Client: The target is human intermembrane lipid transfer protein VPS13D: LKIFISAPYWLINKTGLPLIFRQDNAKTDAAGQFEEHELARSLSPLLFCYADKEQPNLCTMRIGRGIHPEGMPGWCQGFSLDGGSGVRALKVIQQGNRPGLIYNIGIDVKKGRGRYIDTCMVIFAPRYLLDNKSSHKLAFAQREFARGQGTANPEGYISTLPGSSVVFHWPRNDYDQLLCVRLMDVPNCIWSGGFEVNKNNSFHINMRDTLGKCFFLRVEITLRGATYRISFSDTDQLPPPFRIDNFSKVPVVFTQHGVAEPRLRTEVKPMTSLDYAWDEPTL

The starting nanobody, with each chain numbered sequentially, is: EVQLVESGGGLVQPGGSLRLSCAASGFTFSSHWMSWVRQAPGKGLEWVATIKQDGSEKYYVDSVKGRFTISRDNAKKSLYLQMNSLRAEDTAVYYCARETYKYSPWGFTYEYDHRGQGTLVTVSS

Folding the sequences together gives this model.
């Protein structure tokens, strides 16, 4: 007689964050969630099953308490472990009426193979990865926070060196989820217009210095498992979509329709050409 | 060079009022969220209030809600804290700070870049 013991779900934490799981609306956390789970970070899966027969087969999660000792981690909206890919925002409630801190966690469900056919592997990873494949040091911010000028970023941003990547979480759910980028190695480079990162896409992004000179990056966004990989690269091999030729003897000034900001006007000198991509990609 | 200069502190009886001011220079004041933080004797730094760069959002720690009002004047590059109904537990050195977000392996946190000497508020009978 041979007895096989398995769990229907293996929860794999690849977020770099302490995560605590339970069945949604259950009274207790899932078994096996100890300090060592936090220390083991993505090294050992949590073996999970729905123990409470009186509750729906939904899982929930929260951030572990240790990283925000004065905050109150909240449980996310319940999700099915039998569903496809998804995302959840994990919130840490702050003092006062201040909006909570937010972590965007992607969820990727994979069915087992062979002897593990009755097991789902559920992978939890950061939802957004900013991958700097350009030759520039880049800064990133949610558009509402991308309002400063100058080379030192006093408003808070995240940055990457050339060839490096970094995890990103939206600071606020109640602001538009639009990302902005700027070149940190170009003096007086100003933030780009905001762009979406929550779907597969490819486009050029336009940034300017204070003199109105345009700089471009190629942006490629691909969902890889639980994570949108948002890649930024130089445009030497893939130039911007537009070229404006001024064959006249006078300067020509143009602007993107619907963009009122005076610094986003573009002058093309007599008998010259310049490359262009939209200043505001969402318009 | 970034400078934040606090003023308006003093000795006041419980129930009294004070208005703190912060003069800012060396950066684009209108681009920054600004905060007041305080440090009571022998204690750590406590966040008190925050105001968005355009003044449209204001947040307060629960212990001061209804008693304190944060405000700003971007033309004068000034931050204010109106403190009413003062209590003994409000006794602290008050600092003006630029609020920023700092990313870490744990996500992000609020940080308070305070640089001034602070202004002492003492509430006693």
């Amino acid at each position: 007689l041979k007895i096989f013991i398995s769990a229907p779900y293996w929860l794999i934490n690849k977020t770099g964050l302490p995560l605590i799981f339970r069945q949604d609306n259950a009274k207790t956390d899932a078994a096996g969630q100890f300090e060592e789970h936090e220390l083991a970070r993505s090294l050992s899966p949590l073996l999970f099953c729905y123990a409470d027969k009186e509750q729906p087969n939904l899982c929930t999660m929260r951030i572990g308490r240790g990283i925000h000792p004065e905050g109150m981690p909240g449980w996310c909206q319940g999700f099915s472990l039998d569903g496809g890919s998804g995302v959840r925002a994990l919130k840490v409630i702050q003092q006062g009426n201040r909006p909570g801190l937010i972590y965007n966690i992607g969820i990727d469900v994979k069915k087992g193979r062979g002897r593990y056919i009755d097991t789902c592997m559920v992978i939890f990873a950061p939802r957004y990865l900013l991958d700097n494949k350009s030759s520039h040091k880049l800064a990133f911010a949610q558009r509402e926070f991308a309002r400063g000028q100058g080379t030192a970023n006093p408003e808070g941003y995240i940055s990457t060196l050339p060839g490096s990547s970094v995890v990103f979480h939206w600071p606020r759910n109640d602001y538009d989820q639009l990302l902005c980028v700027r070149l940190m190695d170009v003096p007086n480079c100003i933030w780009s217009g905001g762009f979406e990162v929550n779907k597969n896409n490819s486009f050029h992004i336009n940034m300017r210095d204070t003199l109105g000179k345009c700089f471009f990056l190629r942006v490629e966004i691909t969902l890889r498992g639980a994570t949108y990989r948002i890649s930024f690269s130089d445009t030497d091999q893939l130039p911007p979509p537009f070229r404006i030729d001024n064959f006249s003897k006078v300067p020509v000034v143009f602007t993107q329709h619907g963009v009122a900001e005076p610094r986003l006007r573009t002058e093309v000198k007599p008998m010259t050409s310049l490359d262009y991509a939209w200043d505001e990609p969402t318009l | 060079e970034v400078q934040l200069v606090e003023s308006g502190g003093g000795l006041v009886q419980p129930g009294g009022s004070l208005r703190l001011s912060c003069a800012a220079s060396g950066f684009t004041f209108s681009s920054h969220w600004m905060s007041w933080v305080r440090q009571a004797p022998g204690k750590g730094l406590e966040w008190v209030a925050t105001i968005k760069q355009d003044g449209s959002e204001k947040y307060y720690v629960d212990s001061v809600k209804g008693r304190f009002t944060i405000s700003r004047d971007n033309a004068k590059k000034s931050l204010y804290l109106q403190m009413n109904s003062l209590r003994a537990e409000d006794t602290a050195v008050y600092y003006c700070a630029r609020e920023t977000y700092k990313y870490s392996p744990w996500g992000f946190t609020y940080e308070y870049d305070h640089r001034g000497q602070g202004t002492l508020v003492t509430v006693s009978s």

Consultant: All structures and binding effects here are computed rather than measured.

Client: What do the binder replacements H32Y, T50N and Y101I do to the strength of the complex?

Consultant: They are predicted to weaken it. Originally, binder H32 rests on target P154, binder T50 grazes target R98, and binder Y101 lies against target F145. The variant cannot be placed reliably, so contacts offer no explanation. The starting design remains our template, the best so far.

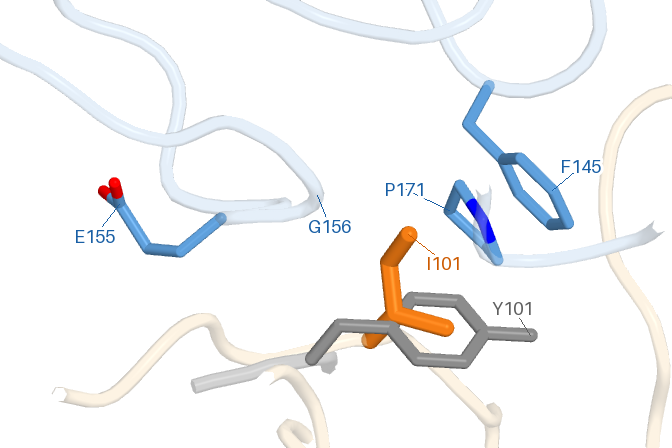
Binder Y101I near target F145 and P171, with the old side chain gray, the new one orange and target residues blue. Each close-up shows one of several predicted models, with close polar atoms joined by dashes; the discussion ignores those that don't recur across predictions.

Client: Is Y101F with Y110W deleterious to binding?

Consultant: No, it is predicted to be neutral, so the template stays. Binder F101 keeps target F145 and adds P171, suggesting the hydroxyl is dispensable. Binder W110 stays against target R98 but trades L101 for P99, whose backbone it hydrogen-bonds.

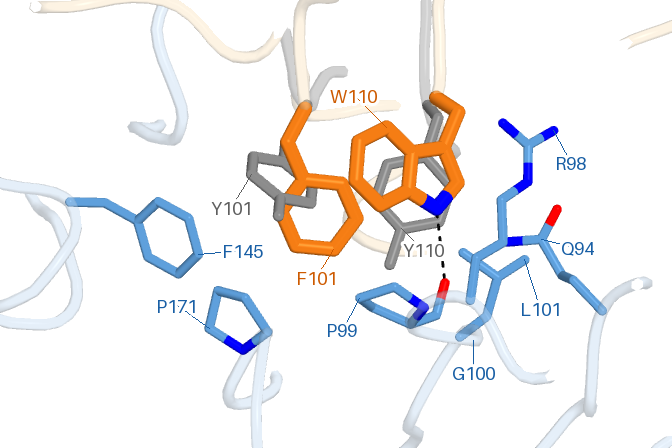
Binder Y101F and Y110W near target R98, P99, F145 and P171.

Client: If we swap in Q53Y, Y101I and Y110W, does the binder hold on differently?

Consultant: Not really; the predicted hold is similar, and none is kept. Binder Y53 hydrogen-bonds to target E144 and R147, which glutamine only brushed. Binder I101 adds target P171, and binder W110 leaves target R98 for F145 and R172. Two hydrogen bonds to target Y175 disappear, perhaps offsetting the gains.

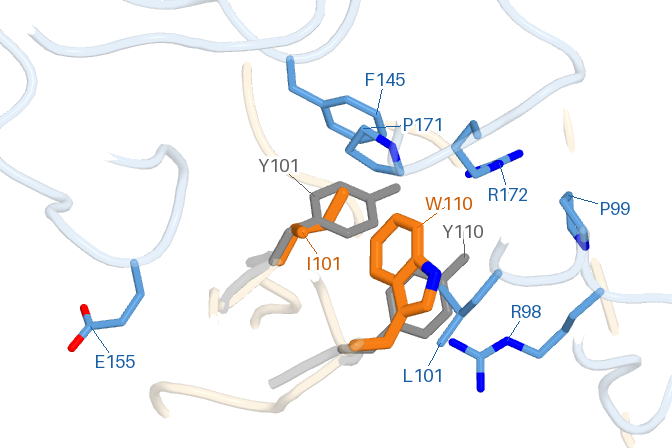
Binder Y101I and Y110W near target R98, F145, P171 and R172.

Client: Is binding lost with Y101L, T109Y and Y110W?

Consultant: Yes, predicted binding declines sharply, and the template stands. There, binder T109 skims target H68, while binder Y101 and Y110 cover target F145, R98 and L101. No dependable arrangement emerges for the variant, and no single replacement can be blamed.

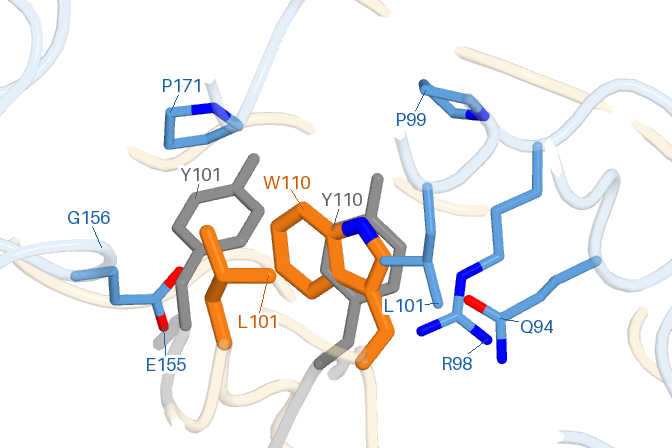
Binder Y101L and Y110W near target R98, L101 and G156.

Client: What does S31Q do to the strength of the complex?

Consultant: Nothing notable in the prediction, so it is dropped. This CDR1 serine hardly reaches target R147, whereas the longer glutamine hydrogen-bonds to the backbone of target G148. Other contacts come and go, with binder Y101 losing target F145.

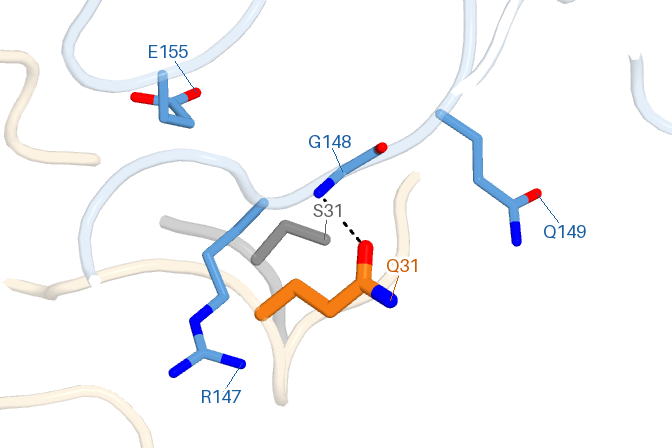
Binder S31Q near target R147 and G148.

Client: Is Y101L alone deleterious to binding?

Consultant: No, it is predicted to be advantageous, and it enters the template. This CDR3 residue moves from target F145 to G156, where it packs and forms a backbone-to-backbone hydrogen bond. Binder W33 also gains target E155. Leucine's shape may let the two backbones approach each other. Its earlier poor showing therefore seems to involve the accompanying replacements.

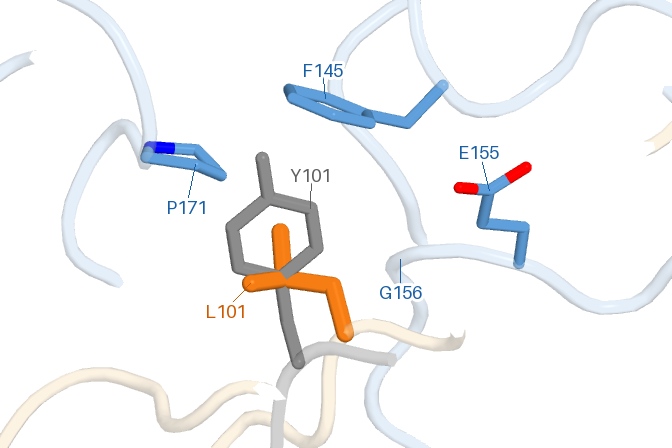
Binder Y101L near target F145, E155 and G156.

Client: If we swap in Y103V, does the hold change?

Consultant: Not really, by the prediction, and tyrosine stays. Binder Y103 lies against target I158, which the shorter valine scarcely reaches. The binder shifts, gaining a hydrogen bond to target E155 but losing the salt bridge to E144, changes that may cancel.

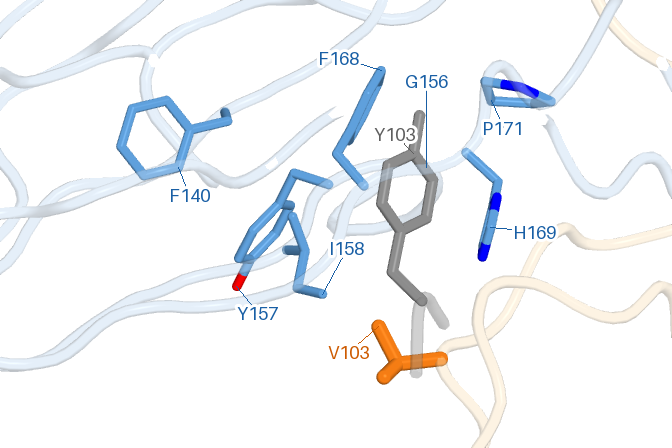
Binder Y103V near target Y157 and I158.

Client: Is binding lost with H32Y and Q53Y?

Consultant: No, a gain is predicted, and both join the template. The old side chains made only glancing contact. Now binder Y32 rests on target P154, while binder Y53 in CDR2 lies along target R147 and hydrogen-bonds to E144's side chain and backbone. Tyrosines plausibly bridge these gaps with a broad ring and a polar tip, though neither earns the credit alone.

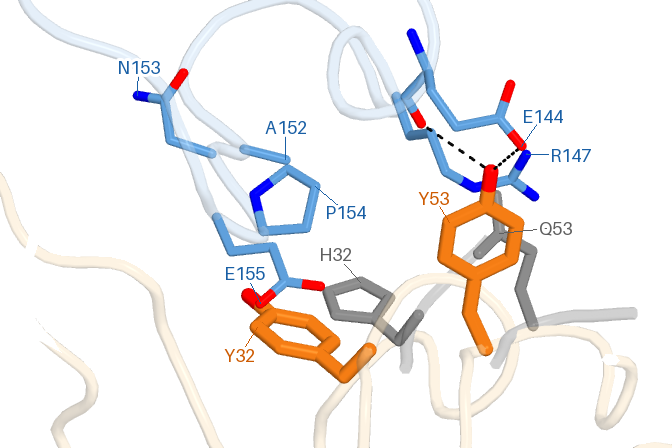
Binder H32Y and Q53Y near target E144, R147 and P154.

Client: What do F27S, Y32H and Y110W do to the complex?

Consultant: They weaken it in the prediction, and all are discarded. Binder position 27 has no lasting target contact either way, and binder H32 still meets target P154. Binder Y110 sat against target Q94, R98 and L101 and hydrogen-bonded to P99's backbone, whereas tryptophan only skims the area. That loss may matter, but it is not isolated.

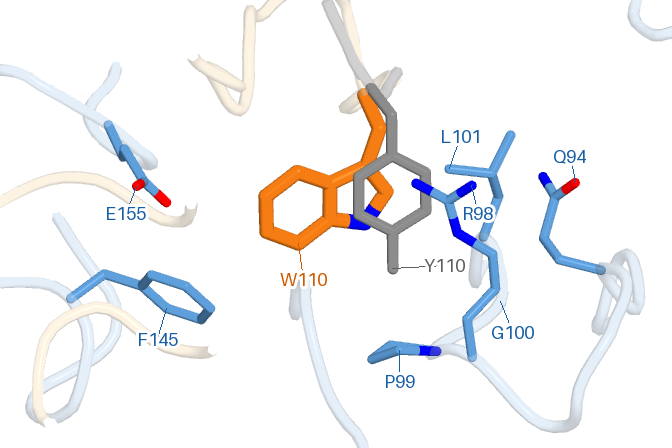
Binder Y110W near target Q94, R98, P99 and L101.

Client: Are Y32H, Y103W and W106Y deleterious together?

Consultant: No, they are computed to be neutral, leaving the template unchanged. Binder H32 trades packing against target P154 for a hydrogen bond to N153's backbone. Binder W103 preserves tyrosine's contacts with target I158, V166 and V167. Binder Y106 gives up target L17, P18 and L39 and adds R41, keeping I67 and a backbone hydrogen bond to target Y103.

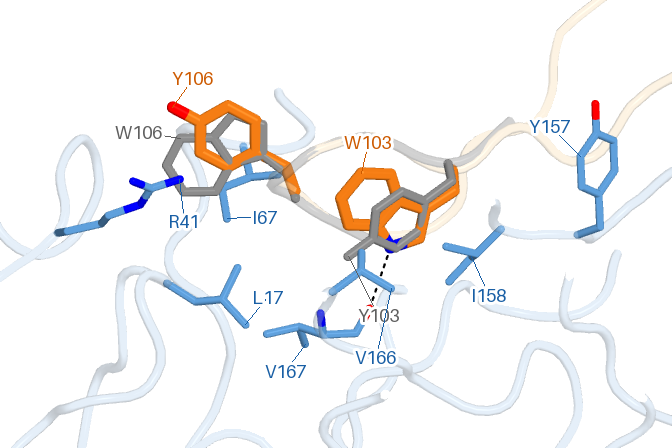
Binder Y103W and W106Y near target R41, I67, I158 and V166.

Client: If we swap in Y103W and W106H, does the binder hold on differently?

Consultant: Yes, it is expected to hold slightly better, and this becomes the template. Binder W103 still covers hydrophobic target I158 and V166 but loses the bond to V167. Binder H106 retains just target I67 and its backbone bond to target Y103, so a large ring seems unnecessary there. These local losses don't explain the gain, though a new hydrogen bond from binder T50 to target R98 may contribute.

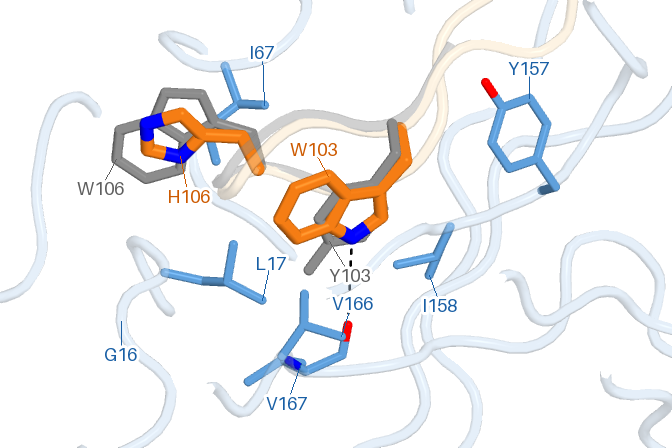
Binder Y103W and W106H near target I67, I158 and V166.

Client: Is binding lost with Y59M?

Consultant: No, predicted binding is preserved, though the template keeps tyrosine. Both side chains lie along target N97, R98 and P99, suggesting that this CDR2 position can pack without an aromatic ring.

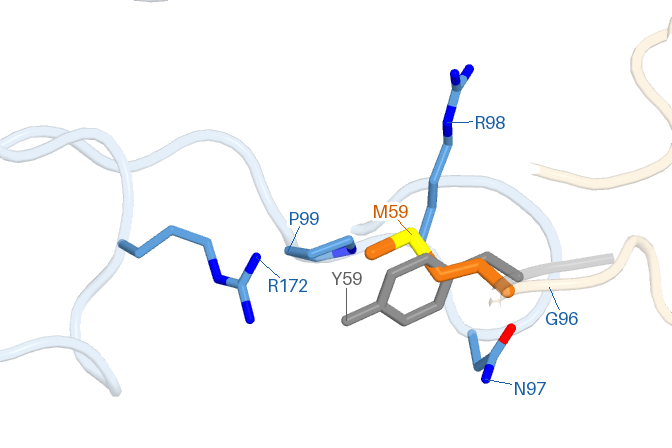
Binder Y59M near target N97, R98 and P99.

Client: What do Y32H and L101M do to the strength of the complex?

Consultant: They are predicted to weaken it, so neither is kept. In this template, binder Y32 hydrogen-bonds to the backbone of target N153, while histidine makes no consistent contact. Binder M101 keeps target G156 and P171 but loses F145, which branched leucine may fit better. Either replacement could be responsible.

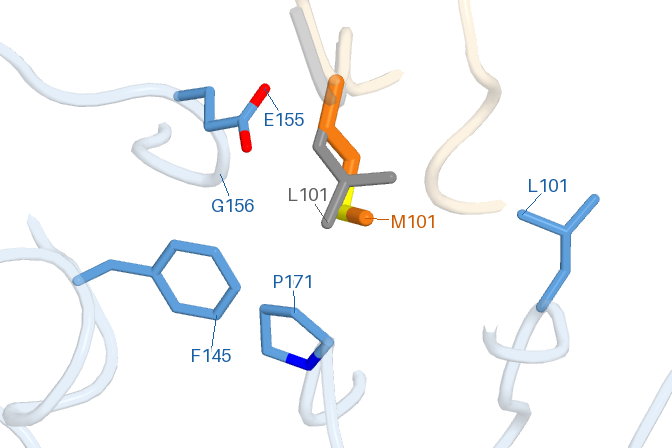
Binder L101M near target F145, G156 and P171.

Client: Is L101H with F108S deleterious?

Consultant: Yes, it is predicted to be, and the template stays. Binder H101 retains target P171 but loses F145 and the G156 backbone bond. Binder F108 covered target G156, Y157, I158 and P171, a patch the small serine leaves. Both replacements put polar groups where nonpolar ones packed, a likely cost.

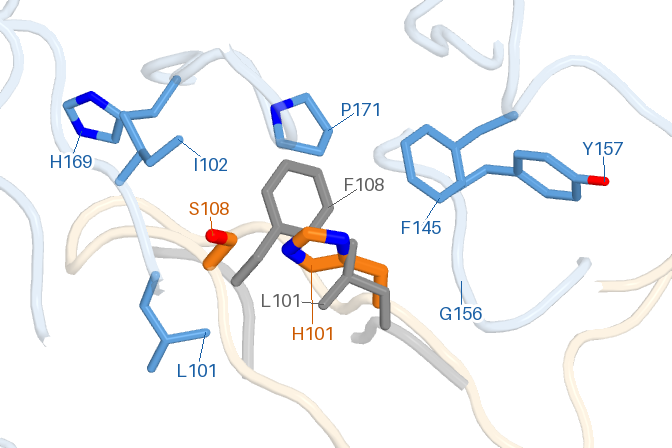
Binder L101H and F108S near target F145, G156, Y157 and P171.

Client: Which design comes out best?

Consultant: The one carrying H32Y, Q53Y, Y101L, Y103W and W106H. Its predicted binding is far better than the starting design's, with moderate confidence in the modelled interface.

Its sequence is: EVQLVESGGGLVQPGGSLRLSCAASGFTFSSYWMSWVRQAPGKGLEWVATIKYDGSEKYYVDSVKGRFTISRDNAKKSLYLQMNSLRAEDTAVYYCARETLKWSPHGFTYEYDHRGQGTLVTVSS

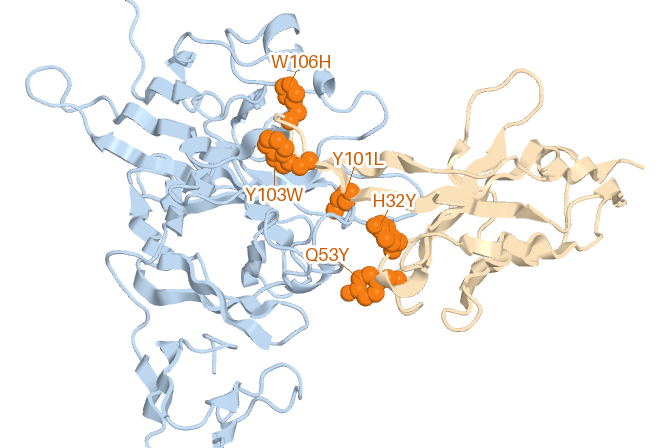
The final complex, with the target pale blue, the binder pale orange and side chains that differ from the start as orange spheres.

Client: What does this target want from a binder?

Consultant: The predictions favor nonpolar packing around target G156 and P171, supplied by binder L101 and F108, with leucine the only improvement shown on its own. They also favor the binder tyrosine pair at 32 and 53, offering hydrogen bonds to target N153 and E144. Binder K52, E57 and E99 form salt bridges with target E144, R172 and R98 respectively, and binder W33 covers target F145, though none of these four is varied.

Binder positions 59, 103 and 106 look more tolerant, with a slight preference for W103 and H106 together. The predictions argue against making binder 101 and 108 polar together, and for keeping binder Y110 beside target R98, since no variant with tryptophan there improves on its template.